Researcher: The target is a nucleoside deaminase from Nocardia: MSFMITAERMLDVAIEQARLGLSQGGIPIGAALFDAEGNILGRGHNRRVQDDDPSLHAETVAFRDAGRRRDYRDTVMVTTLSPCWYCSGLVRQFGIGAVIVGESRTFTGGHEWLAEHGVSITLLDDSRCVDMMTSFIAERPQLWFEDIGVTQ

The starting binder is a nanobody: QVQLQESGGGLVQAGGSLTLSCAVSGLTFSLNGFGWFRQAPGKEREFVAAITRFPGFTYYTDSVKGRFTISRDNAKNTVFLQMNSLKPEDTAVYYCAANLIFGERGRDRTSNWDYWGQGTQVTVSS

Structure prediction before any mutation:
Amino acid sequence: MSFMITAERMLDVAIEQARLGLSQGGIPIGAALFDAEGNILGRGHNRRVQDDDPSLHAETVAFRDAGRRRDYRDTVMVTTLSPCWYCSGLVRQFGIGAVIVGESRTFTGGHEWLAEHGVSITLLDDSRCVDMMTSFIAERPQLWFEDIGVTQ
Amino acid sequence: QVQLQESGGGLVQAGGSLTLSCAVSGLTFSLNGFGWFRQAPGKEREFVAAITRFPGFTYYTDSVKGRFTISRDNAKNTVFLQMNSLKPEDTAVYYCAANLIFGERGRDRTSNWDYWGQGTQVTVSS
Repeated sequence: MSFMITAERMLDVAIEQARLGLSQGGIPIGAALFDAEGNILGRGHNRRVQDDDPSLHAETVAFRDAGRRRDYRDTVMVTTLSPCWYCSGLVRQFGIGAVIVGESRTFTGGHEWLAEHGVSITLLDDSRCVDMMTSFIAERPQLWFEDIGVTQ
Repeated sequence: QVQLQESGGGLVQAGGSLTLSCAVSGLTFSLNGFGWFRQAPGKEREFVAAITRFPGFTYYTDSVKGRFTISRDNAKNTVFLQMNSLKPEDTAVYYCAANLIFGERGRDRTSNWDYWGQGTQVTVSS
């Protein structure tokens, strides 16, 4: 049975969140969680800058926005960038069924590990996501390095 | 040992139908996505269709949209390609392929597919 919403339409929601975060001076990474019917359960963007909290990655914000659920097995997480290690851990811990990854060129996190452990992974390699992150890293490299734990 | 074994090819008149099957063993079927490629004589192998594990996205090359349907049966560890309204230009060897991670924009690159079958010949006569 085909899923009613396309991966690219799901990514559009995450991109809108990434752009909102960027407009607020933050790192342009967005995410959303969808149910099996294609409804949005939650969405968010990286809030490291906005909330002065380095733990608030787009995926954790979207997950929190979706609220408490008994079961995440039939949900899909879409993110503009490959999920980092602890966001990948969140996906696996709660059994989120799939991750749709906008791009993994500017950063490669845990999506391969997730695929090996039962999470369906789709890579879109979306130029909007790549261009947005590439431009941000060029303008604000120290902020990006800080968010991925790199000292330069 | 991973094996993908295609079957169901043959000779068919234009306008006819065939169902291809790909029996899969030696990998965890439920963790993989699958695709079909085809290769006409003297041409490079080209993408035909793909299906992801979950939520089950399907993709088709433009020339087969509306005519071909990819599906999977986890209970039988089998992938299918239903081919309707066949045309002479569909004549090719058809290959089943599998991957653990589906790369949508690179789906037509054979290097993005981890395992391959041996192929089954489809010949569509005018």

Where do they meet?

Modeller: Structures and binding effects here all come from computation, not measurement. Numbering is sequential along each chain, with no antibody scheme. The binder's CDR2 covers a largely hydrophobic target patch that includes Phe3, Ala7, Met10, Val76 and Ile100. CDR3 pairs with the target strand at Ile121 and Leu123 and leans on the helix carrying Glu112, Ala115 and Glu116. CDR1 touches the target's Gly118. Each design is made from, and compared with, the best so far, called the template.

Researcher: What consequence does mutating the binder's Arg105 to Tyr have for binding?

Modeller: Binding is predicted to become much weaker. Arg105, in CDR3, rests against the target's Leu124 and Asp125, whereas the Tyr design has no reliable placement. A flexible, positive side chain may suit this acidic neighbourhood better than a neutral ring.

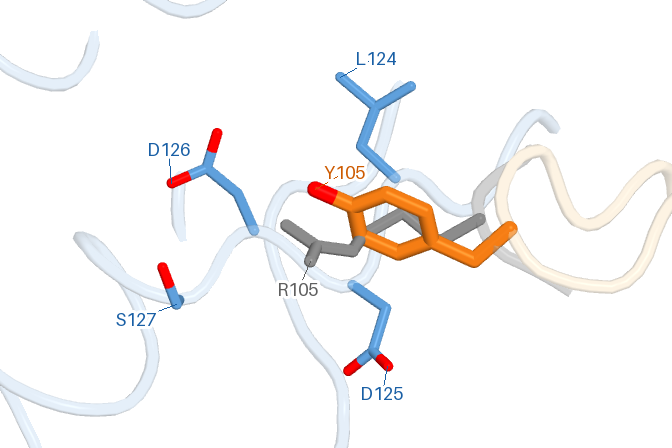
Arg105 to Tyr near Leu124 and Asp125, with the old side chain gray, the new one orange and target residues blue. In every panel, a dashed line is a polar contact in that particular model; the discussion ignores those that don't recur across predictions.

Researcher: Does binding rise after Phe102 to Leu?

Modeller: No, the prediction is a steep fall. Phe102, in CDR3, makes backbone hydrogen bonds with the target's Ile121 and Leu123. Leu could make them too, so those contacts don't explain why the model finds no dependable pose.

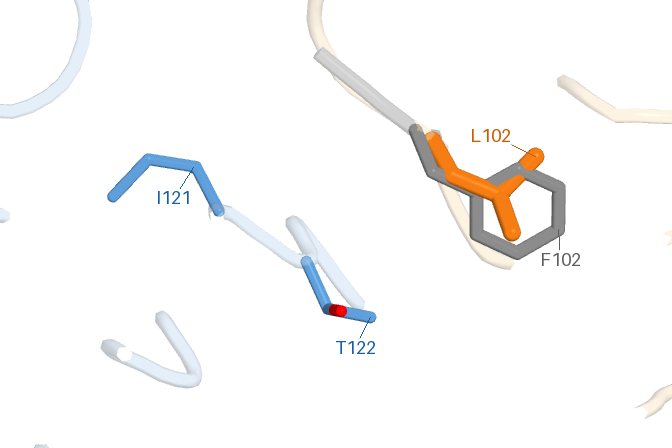
Phe102 to Leu beside the target's Ile121 and Thr122.

Researcher: Could Thr58 to Asp boost binding?

Modeller: No, it is expected to reduce binding greatly. Thr58, in CDR2, only grazes the target's Ser2, and with Asp the docking becomes uncertain. So light a contact explains little, though Asp might support the binder's local structure less well than the branched Thr.

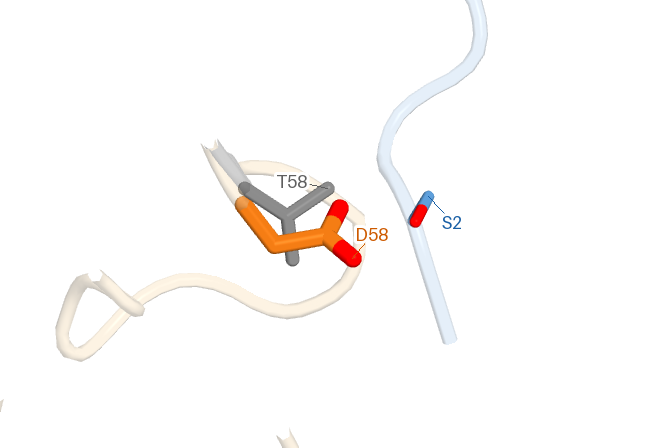
Thr58 to Asp near the target's Ser2, with the variant laid onto the earlier pose.

Researcher: After Phe57 to Lys, how well does the binder bind?

Modeller: Far less well, by prediction. This CDR2 ring lies against the target's Phe3, Thr6, Ala7, Met10 and Ile100, and no convincing complex emerges with Lys. Replacing a broad hydrophobic face with a charged chain probably suits that oily patch poorly.

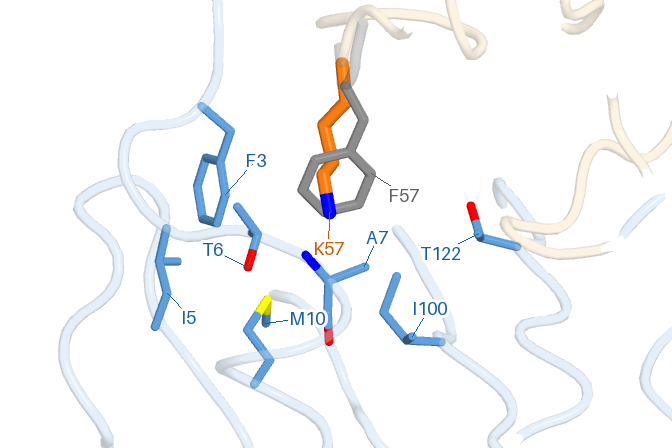
Phe57 to Lys, overlaid on the earlier pose, among the target's Phe3, Thr6, Ala7, Met10 and Ile100.

Researcher: What does the binder's Leu100 to Pro do to binding?

Modeller: Modelled binding becomes much weaker. Leu100, in CDR3, sits against the target's Ala115 and Glu116, but the Pro design cannot be placed with confidence. Pro restricts the backbone and lacks an amide hydrogen, which may distort the stretch leading into the strand pairing.

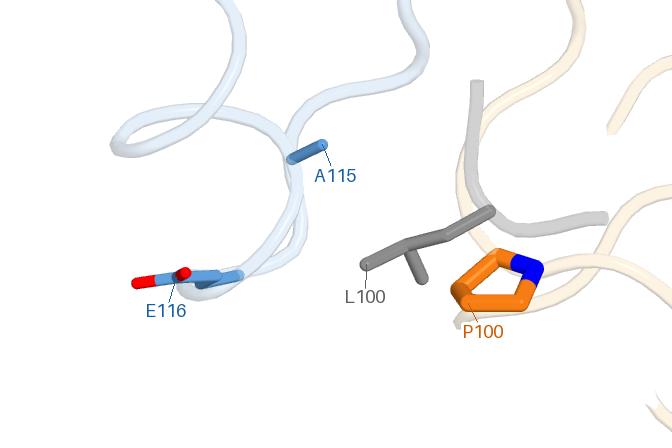
Leu100 to Pro beside the target's Ala115 and Glu116.

Researcher: Does binding rise after Gly56 to Asp?

Modeller: No, it falls sharply in the prediction. Gly56, in CDR2, brushes the target's Met1, Ser2 and Phe3, while Asp leaves the pose unresolved. The loop may need glycine's small size or its access to unusual backbone angles.

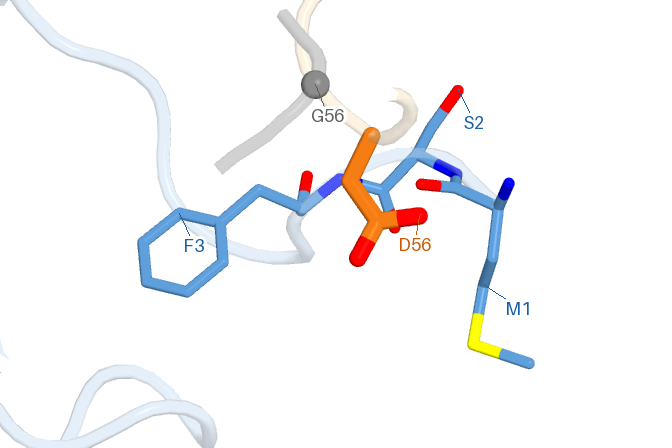
Gly56 to Asp, superposed on the earlier pose, near the target's Met1, Ser2 and Phe3.

Researcher: Could Ser30 to Thr strengthen binding?

Modeller: Yes, it is predicted to. Neither residue keeps a steady hold on the target from this CDR1 position, so contacts don't account for the gain. The added methyl might steady the loop. This design becomes the template.

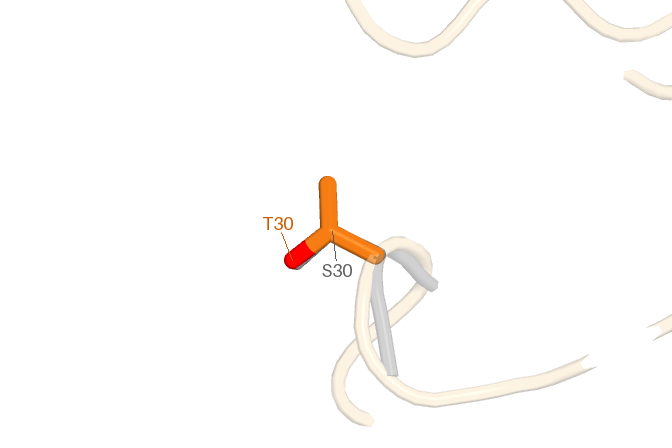
Ser30 to Thr, with no target residue close enough to draw.

Researcher: With Thr30 in place, how well does it bind after Glu104 to Arg?

Modeller: Less well than before, according to the model. Glu104, in CDR3, makes a backbone hydrogen bond with the target's Leu123 and contacts Leu124. Arg keeps both and adds packing and a salt bridge with the target's Glu8, which faces a like charge in the starting design. However, the binder's Ile101 loses contact with the target's Leu123. That lost packing may outweigh the new charge pair, and the template keeps Glu104.

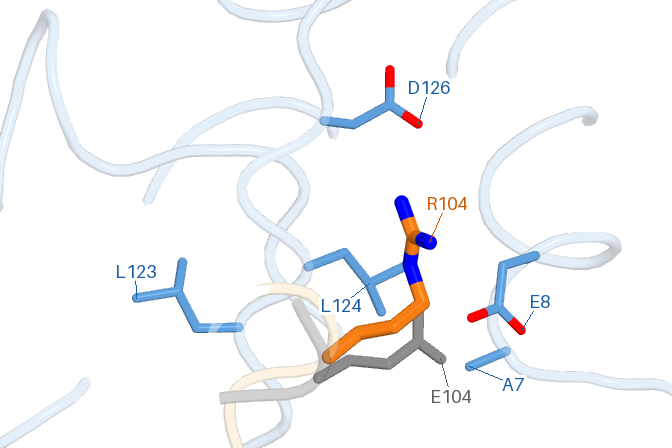
Glu104 to Arg near the target's Glu8, Leu123 and Leu124.

Researcher: What consequence does the binder's Leu100 to Arg have?

Modeller: Essentially none; computed binding is about unchanged. Leu rests on the target's Ala115 and Glu116, while Arg only skims them and forms no salt bridge. Together with the Pro result, this suggests that backbone shape matters more here than side-chain packing. Leu stays.

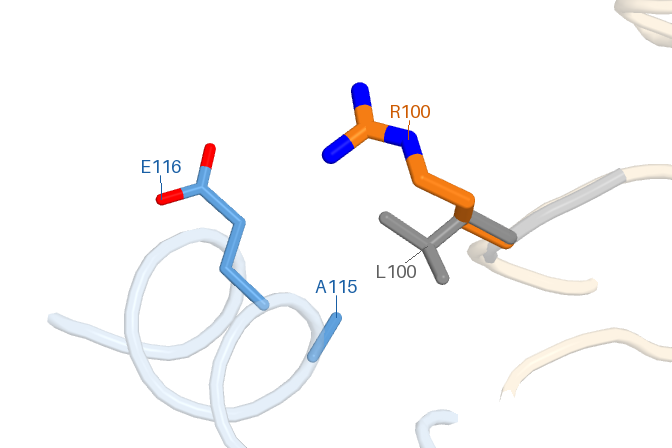
Leu100 to Arg beside the target's Ala115 and Glu116.

Researcher: Does binding rise after Phe102 to Leu on the Thr30 template?

Modeller: No, it is predicted to drop heavily. Phe102 again pairs its backbone with the target's Ile121 and Leu123, and the Leu design again lacks a trustworthy pose. Thr30 does not make up for losing the ring.

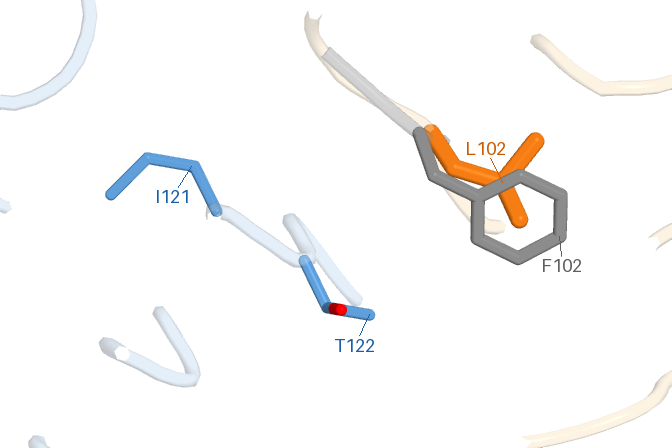
Phe102 to Leu in the Thr30 template, near the target's Ile121 and Thr122.

Researcher: Could Ile101 to Leu boost binding?

Modeller: No, the model expects a large reduction. Ile101, in CDR3, fits between helix and strand, touching the target's Glu112, Ala115, Ile121 and Leu123. With Leu, no clear binding mode is found. The two are isomers, so shape is the likely issue: Ile branches next to the backbone, which favors an extended conformation and may fit this groove better.

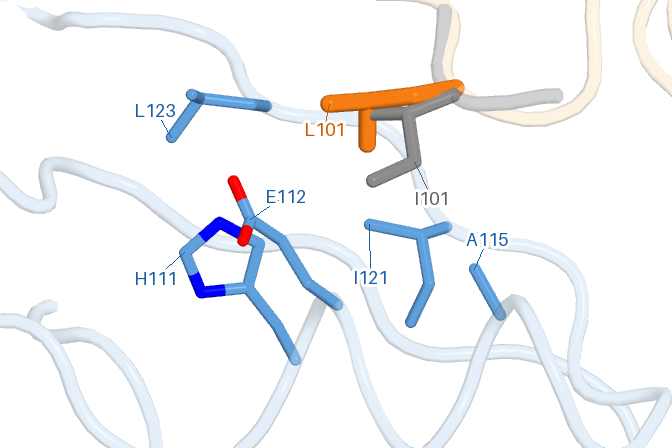
Ile101 to Leu among the target's Glu112, Ala115, Ile121 and Leu123.

Researcher: After Phe57 to Tyr, how well does it bind?

Modeller: Much less well, the prediction says. In this template Phe57 contacts the target's Thr6, Ala7 and Ile100, and adding a hydroxyl leaves the placement in doubt. As with Lys, the patch appears to resist a polar group, though crowding could also contribute.

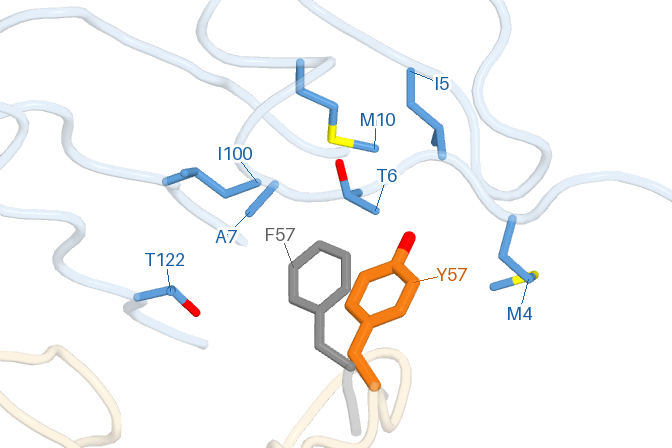
Phe57 to Tyr, laid onto the earlier pose, near the target's Thr6, Ala7, Met10 and Ile100.

Researcher: What effect does Phe29 to Ser have on binding?

Modeller: Predicted binding becomes much stronger. Phe29, in CDR1, has no lasting target contact, and Ser just grazes the target's Gly118. The larger changes are nearby: the binder's Asn32 now packs against the target's Ser120 and hydrogen-bonds to it and to the Ile121 backbone. In exchange, the binder's Leu31 leaves Gly118, Arg53 stops packing against Ser120, and Phe54 loses its backbone hydrogen bond to Ser120. Removing the bulky ring plausibly lets CDR1 resettle with Asn32 against the strand. This design becomes the template.

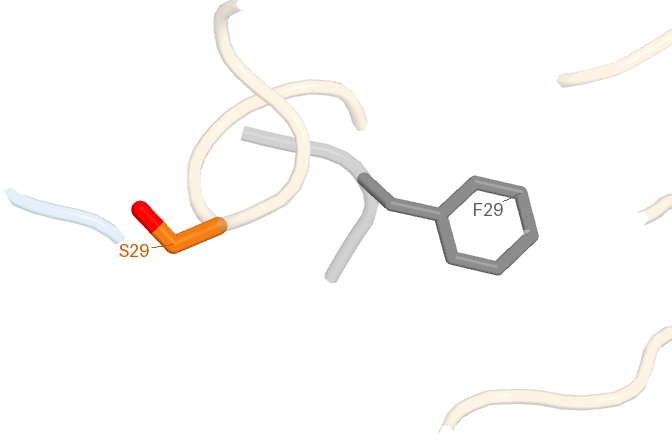
Phe29 to Ser, with the old binder laid onto the new pose and no target residue close enough to draw.

Researcher: With Ser29 and Thr30 in place, does binding rise after Ile101 to Tyr?

Modeller: No, computed binding falls a long way. Tyr keeps Ile's contacts with the target's Glu112, Ala115, Ile121 and Leu123 and adds a hydrogen bond to Glu112. The binder's Phe54 also regains its bond to the target's Ser120, but the binder's Asn32 loses its hydrogen bonds to Ser120, Ile121 and Thr122. The larger ring may shift the binder off that network. Like Leu, Tyr seems a poorer shape for this groove.

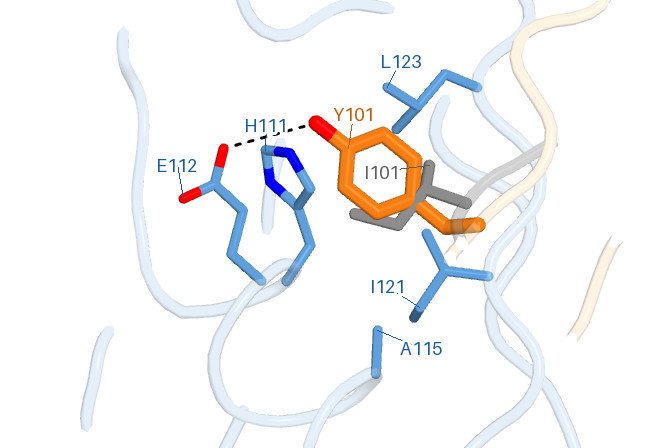
Ile101 to Tyr among the target's Glu112, Ala115, Ile121 and Leu123.

Researcher: Could Phe102 to Leu boost binding on this template?

Modeller: No, it is predicted to reduce binding greatly. Here Leu keeps the backbone bonds to the target's Ile121 and Leu123 but lacks the ring's packing against Thr122. The binder's Asn32 also loses its bond to Thr122, and its Ile101 loses contact with Leu123. Since Leu fares badly on every template, the ring probably helps hold CDR3 and its neighbours in position.

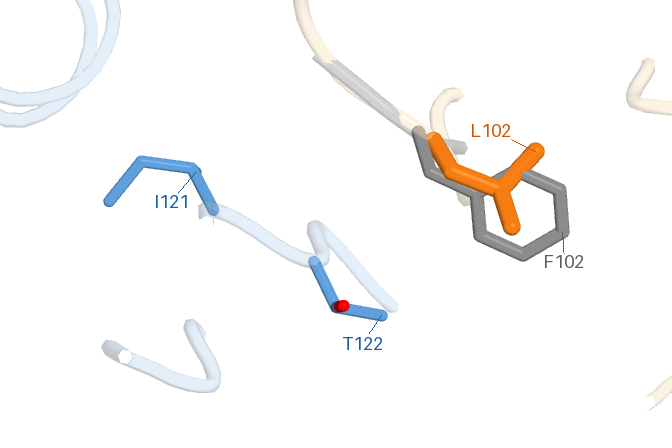
Phe102 to Leu in the Ser29 and Thr30 template, near the target's Ile121 and Thr122.

Researcher: Which design is best overall?

Modeller: The one carrying Ser30 to Thr and Phe29 to Ser, predicted to bind far better than the start, with a confidently modelled interface: QVQLQESGGGLVQAGGSLTLSCAVSGLTSTLNGFGWFRQAPGKEREFVAAITRFPGFTYYTDSVKGRFTISRDNAKNTVFLQMNSLKPEDTAVYYCAANLIFGERGRDRTSNWDYWGQGTQVTVSS

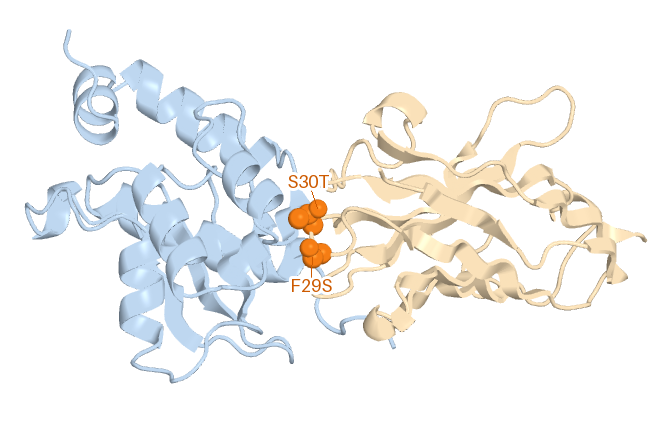
The final complex, with the target pale blue, the binder pale orange and the changed side chains as orange spheres.

Researcher: What does this target want from a binder?

Modeller: The predictions favor a hydrophobic anchor alongside a well-supported strand pairing. In CDR2, they favor Phe57's nonpolar ring on the patch around the target's Ala7, Met10 and Ile100, with Gly56 and Thr58 beside it. The binder's Phe54 and Pro55 extend that packing to the target's Val76, though neither is varied here.

In CDR3, they favor branched Ile101 between helix and strand, aromatic Phe102 over the target's Thr122, backbone bonds from Phe102 and Glu104 to the strand, and Arg105 by the target's Asp125. The binder's position 100 accepts Leu or Arg. In CDR1, small, polar Ser29 and Thr30 are preferred, in a design where Asn32 bonds to the target's Ser120, Ile121 and Thr122.

They argue against polar groups at binder position 57, Asp at 56 or 58, Pro at 100, Tyr at 105, and even conservative swaps at 101 and 102. A new salt bridge or hydrogen bond, as with Arg104 or Tyr101, does not appear to pay when neighbouring contacts are lost.